Fitting a nanobody to a phosphohistidine phosphatase

A leucine in a loop stands out at this site on phosphohistidine phosphatase from Actinomycetes, with framework and CDR3 residues of the starting nanobody gathered around it. Every structure and binding outcome here is a computed prediction, with no experimental measurement behind it.

Target sequence: MKTLVLLRHAKAETENELGDHLRALSAKGRTQAARLGELIRAETEVDTVLVSSALRTKETYRLLSAEEAEWPSGTSMDALYEAGPRELMDILGELPEDKTSVMVVGHEPTMSSLAHLLHDAKDEIAQQIRLGVPTATACVIDVPVAWSELERNSCHVRAVIRPED

Starting nanobody: QVQLQESGGGLVQAGGSLRLSCAASGSTSGILFTGWYRQAPGKEREQVAGIFDDGSTRYADSVKGRFTISRDNDTVYLQMNSLKPEDTAVYYCAALALDVEDGFPTQPYWGQGTQVTVSS

The predicted pose of the binder on its target:
């Protein structure tokens, strides 16, 4: 059983004159991010982290991982900045199969769309994520297949977690 | 507070090279990103390349493979190879930082700009 965590970055400022990819976390976002680490670790260990190249996703991971030395180094990927759910699924499909607990720190609508695409039921969780998730929200997903075998309805979202419960 | 000083601009023939430098001073430990931007007459300013505090980089499609951004301590460099007349612009260094007192993002810091002119 593999685990996939799809995390939408924490709340960010609405603009930056240096470009959208440089929108920094807001004060609220920094508070959210600092609390995510323990919430995620309560659900799963994480051995691999892929982070969009945007500042807000980088800051989200840096803050959530700041207090514990056992978080892995995040891999910054420019491809995640604009990836749709199918592109993200392709990226995950190329992961080494010995990586058993993977977190992606990315953007809406892709985080919730991929979580919904992979989910194997039409239940309350499916409704919860169908139209999007708030900032700093992680979908914790059980992956009973190889990364190379990810497809529609092949996984199970077991939890949707965020700092305010 | 962060101050940025650019250098290395000038006139160069097409196909030539230039290396721009951006020296940062002041409260530099909070810098999250340093980037190069350029503005040609009558055009909007565009990002050319950037480097984050973790060392990761981004490039505009128009310069990929020709330009390289790098950092050595508080100085960020832009190596520009295979220059084309369309690269002619004023090049500005910009940085985004956190305020050391409260950890909140500051307004971006900008250098004064350095002219790059690529002749045919």
């Amino acid at each position: 059983m593999k685990t996939l965590v799809l995390l939408r970055h924490a709340k960010a400022e609405t603009e930056n004159e240096l470009g959208d990819h440089l929108r920094a976390l807001s004060a609220k976002g920094r508070t959210q991010a600092a609390r995510l680490g323990e919430l995620i670790r309560a659900e799963t260990e994480v051995d691999t982290v892929l982070v969009s190249s945007a500042l807000r996703t980088k800051e989200t991971y840096r803050l959530l991982s700041a207090e514990e030395a056992e978080w892995p180094s995040g891999t910054s990927m420019d491809a995640l900045y604009e990836a749709g759910p199918r592109e993200l699924m392709d990226i995950l499909g190329e992961l080494p199969e010995d990586k058993t607990s993977v977190m992606v720190v990315g953007h809406e609508p892709t985080m919730s769309s991929l979580a919904h695409l992979l989910h194997d039921a039409k239940d309350e969780i499916a409704q919860q994520i169908r139209l999007g998730v708030p900032t700093a929200t992680a979908c914790v997903i059980d992956v009973p297949v190889a990364w190379s075998e990810l497809e529609r309805n092949s996984c199970h979202v077991r939890a949707v977690i965020r700092p305010e419960d | 507070q962060v101050q940025l000083q650019e250098s290395g601009g000038g006139l160069v023939q097409a196909g030539g090279s230039l290396r721009l430098s951006c020296a940062a001073s002041g409260s530099t430990s909070g810098i999250l990103f340093t980037g190069w931007y350029r503005q040609a007459p009558g055009k909007e300013r565009e990002q050319v390349a950037g480097i984050f505090d973790d060392g990761s980089t981004r490039y505009a499609d128009s310069v990929k493979g020709r330009f390289t951004i790098s950092r050595d301590n508080d100085t960020v460099y832009l190596q520009m190879n295979s220059l084309k007349p369309e690269d002619t612009a004023v090049y500005y260094c910009a940085a985004l930082a956190l305020d050391v007192e409260d950890g909140f993002p500051t307004q971006p810091y900008w250098g004064q700009g350095t002219q790059v002119t690529v002749s045919s």

Numbering is sequential along each chain, not by an antibody scheme. The leucine is target L18, and the site also takes in nearby H21 and L22 and a helix bearing L55 and K58. Each design swaps binder residues in the incumbent, the best design so far, which stays in place unless bettered.

How does R58Y affect the thermodynamic favourability of binding? It is predicted to go down. In CDR2, R58 lies against target H21, hydrogen-bonds to S53 and forms a salt bridge with D78. Tyrosine only grazes H21, and its neutral ring presumably cannot replace those polar links.

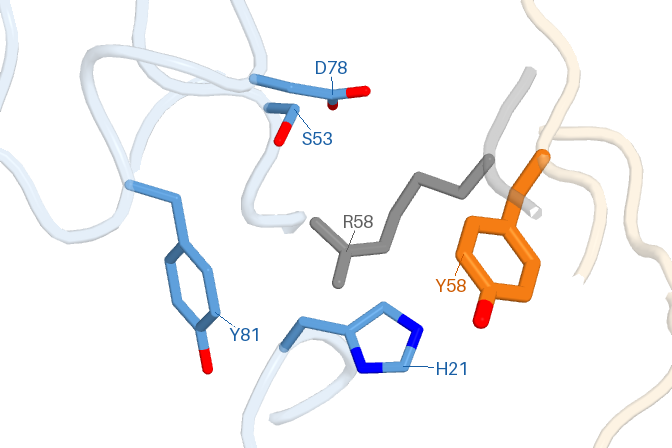
R58Y with target H21, S53, D78 and Y81, showing the old side chain in gray, the new in orange and target residues in blue. Each close-up shows one of several predicted models, with close polar atoms joined by dashes; a bond that most other predictions lack is treated as absent in the text.

Would D54I tighten or loosen the grip on the target? Loosen it, by prediction. D54 in CDR2 pairs its negative charge with target K58, which isoleucine hardly reaches. Binder F52 also loses its packing against that lysine, so the salt bridge may help hold it beside the ring.

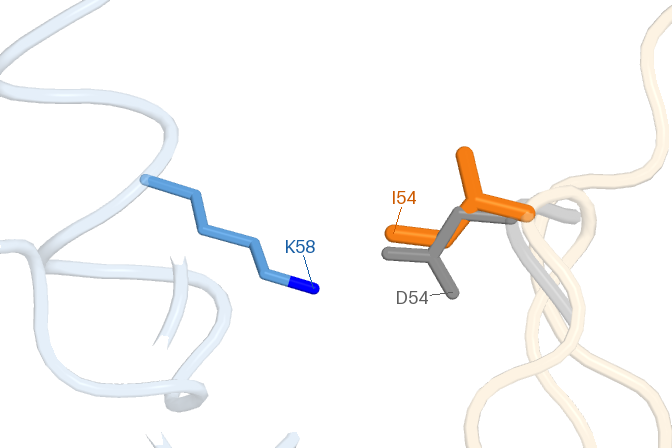
D54I near target K58, with the old binder laid onto the new pose.

Does A95V damage the interface? No, predicted binding holds about level, and the incumbent stays. Alanine and valine at this CDR3 position both merely brush target L18, so the extra methyl groups seem to find little to do.

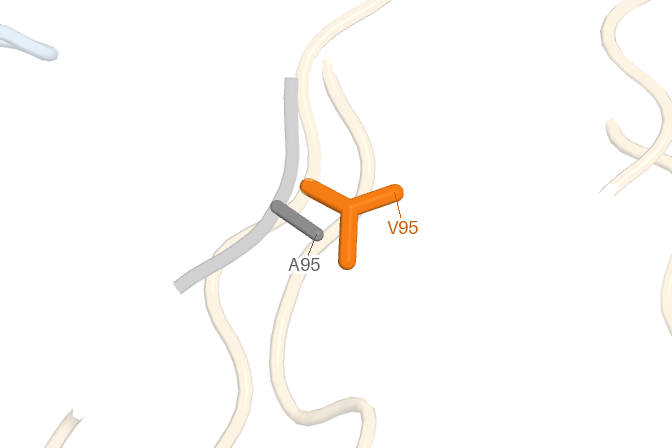
A95V, with no target residue close enough to be drawn.

What happens to the favourability of binding with L96W+G103S? The computed favourability falls sharply. In CDR3, L96 sits loosely among target N16, L18, L22 and L55, while the G103 backbone hydrogen-bonds to target R30. The variant has no reliable pose, so its contacts cannot explain the result. Tryptophan may be too bulky, but either swap could be responsible.

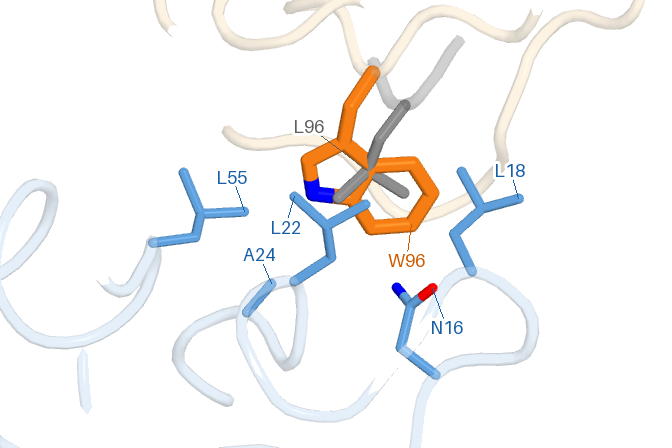
L96W with target N16, L18, L22, A24 and L55.

Would F52H make the grip tighter or looser? Looser, in the model. F52 in CDR2 rests against target L22, L55 and K58, whereas histidine makes only glancing contacts. Binder Q47 also loses its hydrogen bond to target H21. A smaller, more polar ring probably suits these leucines and the lysine's hydrocarbon stem less well.

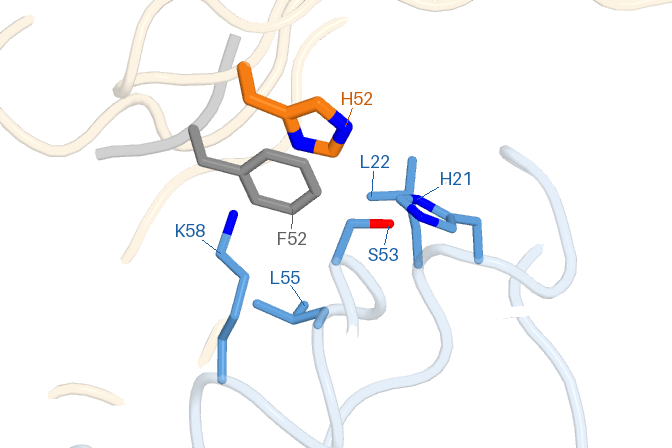
F52H among target H21, L22, S53, L55 and K58.

Is the interface harmed by S56G? No, binding is expected to stay about the same, and the swap is not kept. Glycine removes a CDR2 hydrogen bond to target K58, while binder F52 gains contact with target H21. Either the bond is worth little or the new packing offsets it.

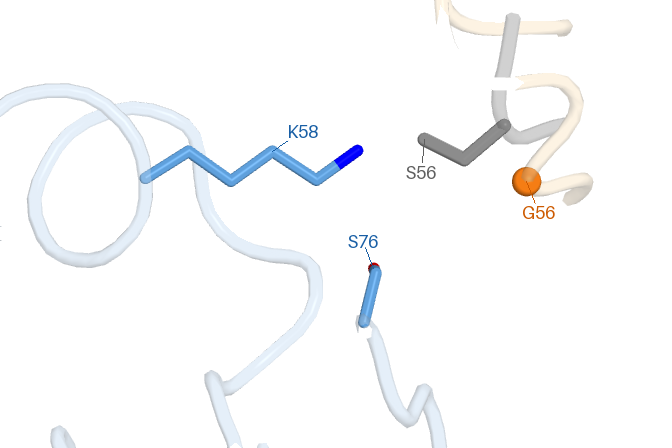
S56G near target K58 and S76.

How does binding favourability respond to L32F+L96S? It drops steeply in the prediction. L32 in CDR1 normally meets target L55, and L96 lies at the edge of the target's leucines. One swap adds bulk and the other removes nonpolar surface, but without a trustworthy pose or separate tests, the cause stays open.

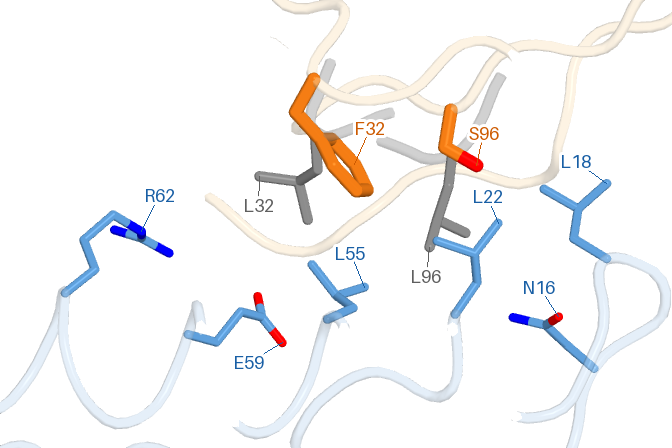
L32F+L96S with target N16, L18, L22, L55, E59 and R62.

Would S56R+L98P strengthen or weaken the hold? Weaken it greatly, as modelled. Arginine gives up the serine's hydrogen bond to target K58 and only skims S53 and S76. Proline in CDR3 loses the leucine's contact with target R30. Binder F52 and D54 also let go of K58, and binder Q47 loses its bond to H21, although binder F104 gains target L63. The disruption around the lysine may matter, but neither swap can be blamed alone.

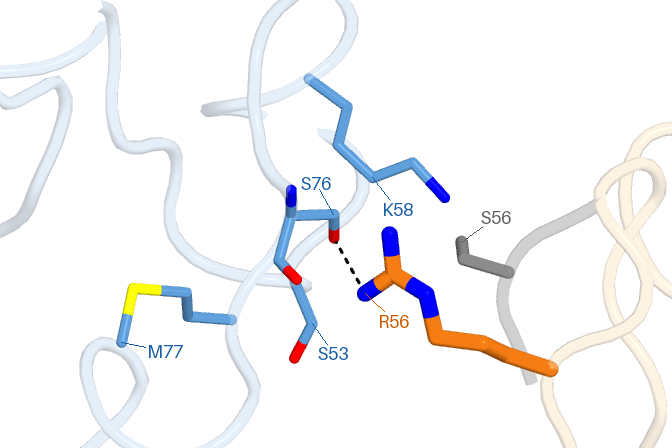
S56R near target S53, K58, S76 and M77.

Does F33N+G103D damage the interface? No, it is predicted to benefit binding greatly, and this design becomes the incumbent. N33 in CDR1 keeps the phenylalanine's contact with target L22. D103 loses the glycine's backbone bond to target R30 and finds no steady partner.

Elsewhere, binder T106 gains backbone and side-chain hydrogen bonds to target E13, and binder F52 settles against target H21. Framework Y37 and Q47 lose their bonds to the target's L18 backbone and H21. A resettled CDR3 could explain the gain, but the credit belongs to the pair.

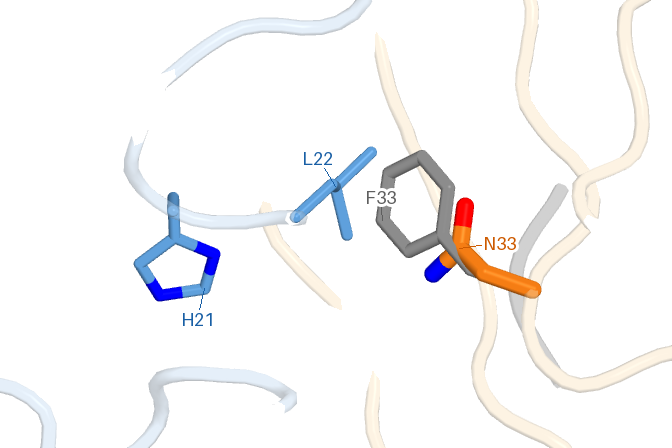
F33N beside target H21 and L22.

How is the favourability of binding affected by R58N? It is computed to fall. In the new incumbent, binder R58 both touches and hydrogen-bonds to target H21 while bridging to D78. Asparagine keeps no stable contact, probably because it is short and uncharged.

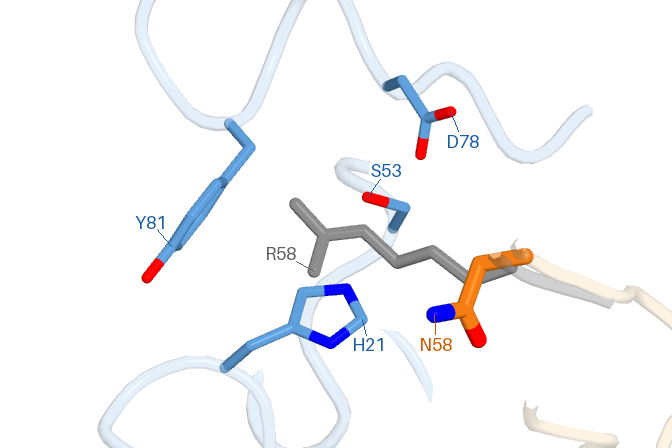
R58N with target H21, S53, D78 and Y81.

Would R58L tighten or loosen the grip? The predicted grip loosens. Leucine still lies against target H21 but offers neither the hydrogen bond nor the salt bridge. Binder Y37 regains its bond to the target's L18 backbone, while binder F52 loses its packing with H21. Nonpolar contact alone seems insufficient to replace the arginine.

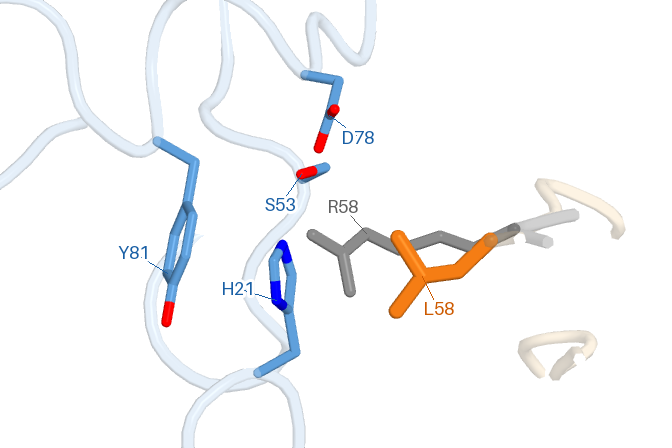
R58L with target H21, S53, D78 and Y81.

Does P105D hurt the interface? Yes, binding is expected to suffer. P105 in CDR3 lightly touches target E13, and aspartate puts a negative charge beside that glutamate. Repulsion is a plausible cause, perhaps along with the loss of proline's rigidity.

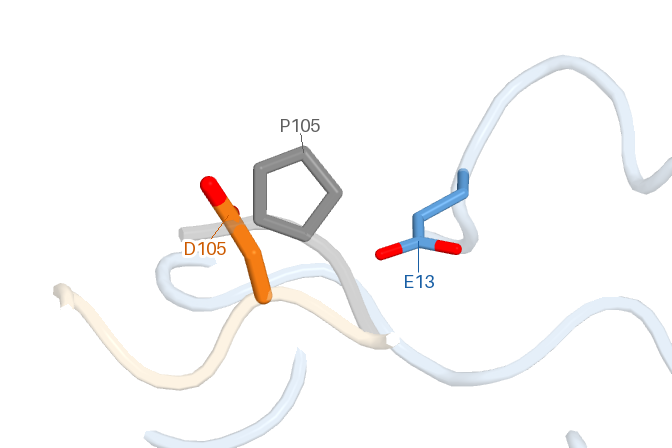
P105D beside target E13.

Which way does A94Y+L96M move the favourability of binding? Far down, by prediction. In the incumbent's CDR3, A94 grazes target L18 and L96 now packs against it. The variant cannot be placed with confidence, so crowding by tyrosine is only a guess, and methionine may contribute too.

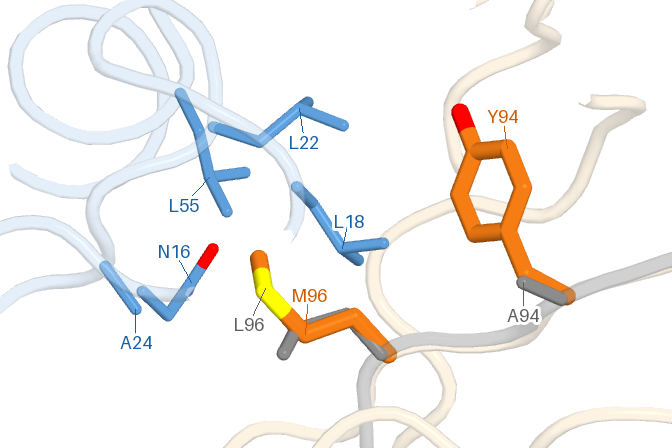
A94Y+L96M laid onto the earlier design's pose, with target N16, L18, L22, A24 and L55.

Would L96T+L98F firm up or slacken the grip? Slacken it markedly, in the model. Threonine trades the leucine's packing against target L18 for faint contacts, while F98 still meets target R30. Both hydrogen bonds from binder T106 to target E13 disappear. These losses offer a likely explanation, though the swaps' shares are unknown.

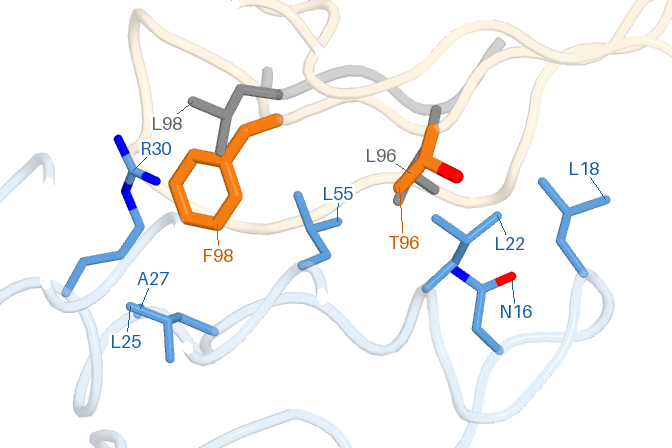
L96T+L98F with target N16, L18, L22, L25, A27, R30 and L55.

Is the interface damaged by P108H? Yes, computed binding suffers. Histidine keeps this CDR3 proline's contacts with target E17 and L18 and adds a hydrogen bond to E17, but framework W110 stops packing against E17. The new bond apparently fails to repay the lost packing or backbone restraint.

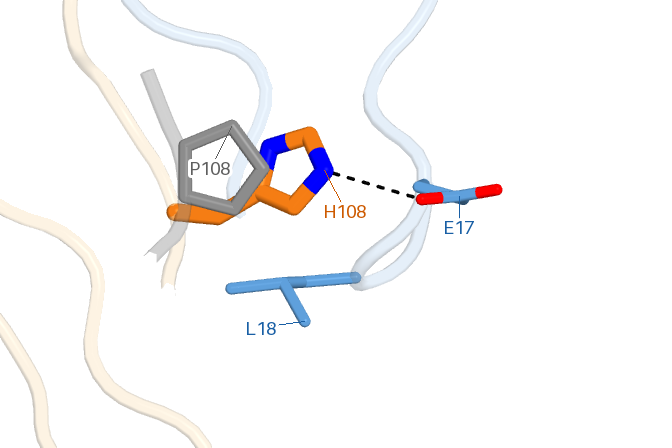
P108H beside target E17 and L18.

What does F52W do to the favourability of binding? It is predicted to lower it sharply. Tryptophan keeps target L22, L55 and K58 but not H21, and the pose shifts. Binder L32 leaves L55, and binder D54 and S56 lose their links to K58. Binder R58 and P105 pick up target Y81 and E59, respectively. The larger ring seems to fit only by displacing its neighbours.

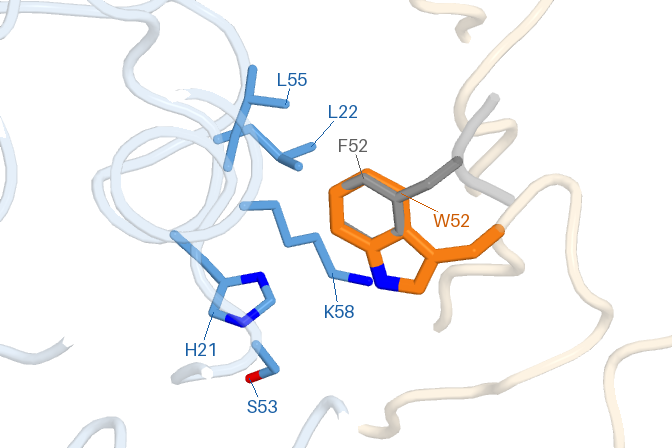
F52W among target H21, L22, S53, L55 and K58.

Would L98R tighten or loosen the grip on the target? Tighten it, by prediction, and this design becomes the incumbent. Arginine preserves the leucine's packing against target R30 while adding a hydrogen bond to the L25 backbone and a salt bridge with E59. These gains appear to outweigh the nearby positive charges of target R30 and R62.

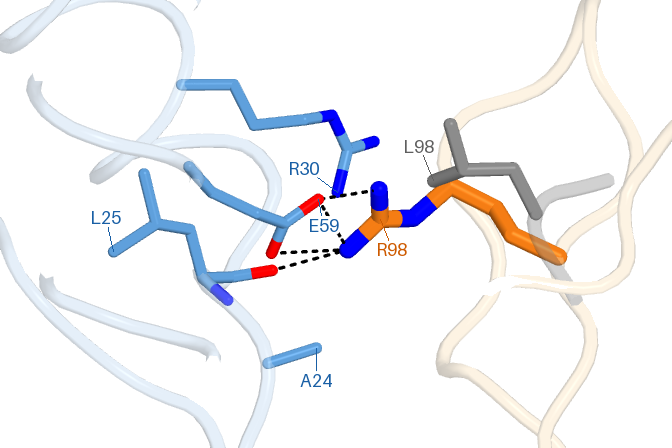
L98R with target A24, L25, R30 and E59.

The best design overall carries F33N+L98R+G103D and is predicted to bind far better than the start, with a confidently modelled interface.

Final sequence: QVQLQESGGGLVQAGGSLRLSCAASGSTSGILNTGWYRQAPGKEREQVAGIFDDGSTRYADSVKGRFTISRDNDTVYLQMNSLKPEDTAVYYCAALARDVEDDFPTQPYWGQGTQVTVSS

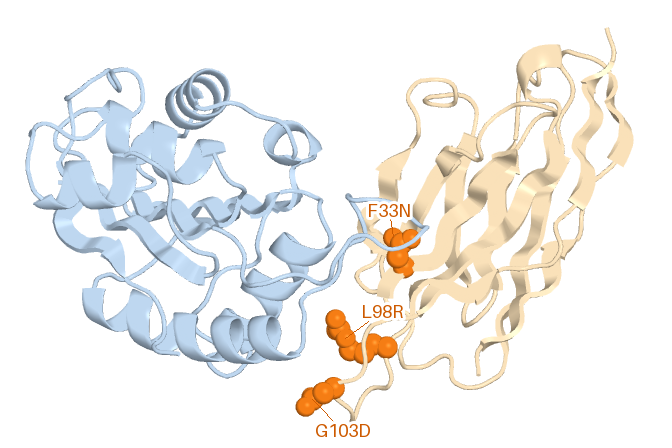
The whole final complex, with the target pale blue, the binder pale orange and the side chains changed by F33N+L98R+G103D as orange spheres.

The predictions favour a binder that covers the target's leucines with closely fitting nonpolar side chains. Binder Y37, L96, P108 and W110 surround target L18, binder L32 meets L55, and binder F52 spans L22 and L55, where phenylalanine does better than histidine or tryptophan. Around this core they favour complementary charges: aspartate at 54 for target K58, arginine at 58 for target D78 and H21, and arginine at 98 for target E59. Binder N33 and D103 are favoured as a pair, accompanied by hydrogen bonds from T106 to target E13.

Binder positions 56 and 95 tolerate the small swaps tried. The predictions discourage removing the salt bridges, placing an acid at 105 beside target E13, and putting histidine at 108. They also suggest keeping L96, since every design that replaces it fares far worse, although each carries a second swap.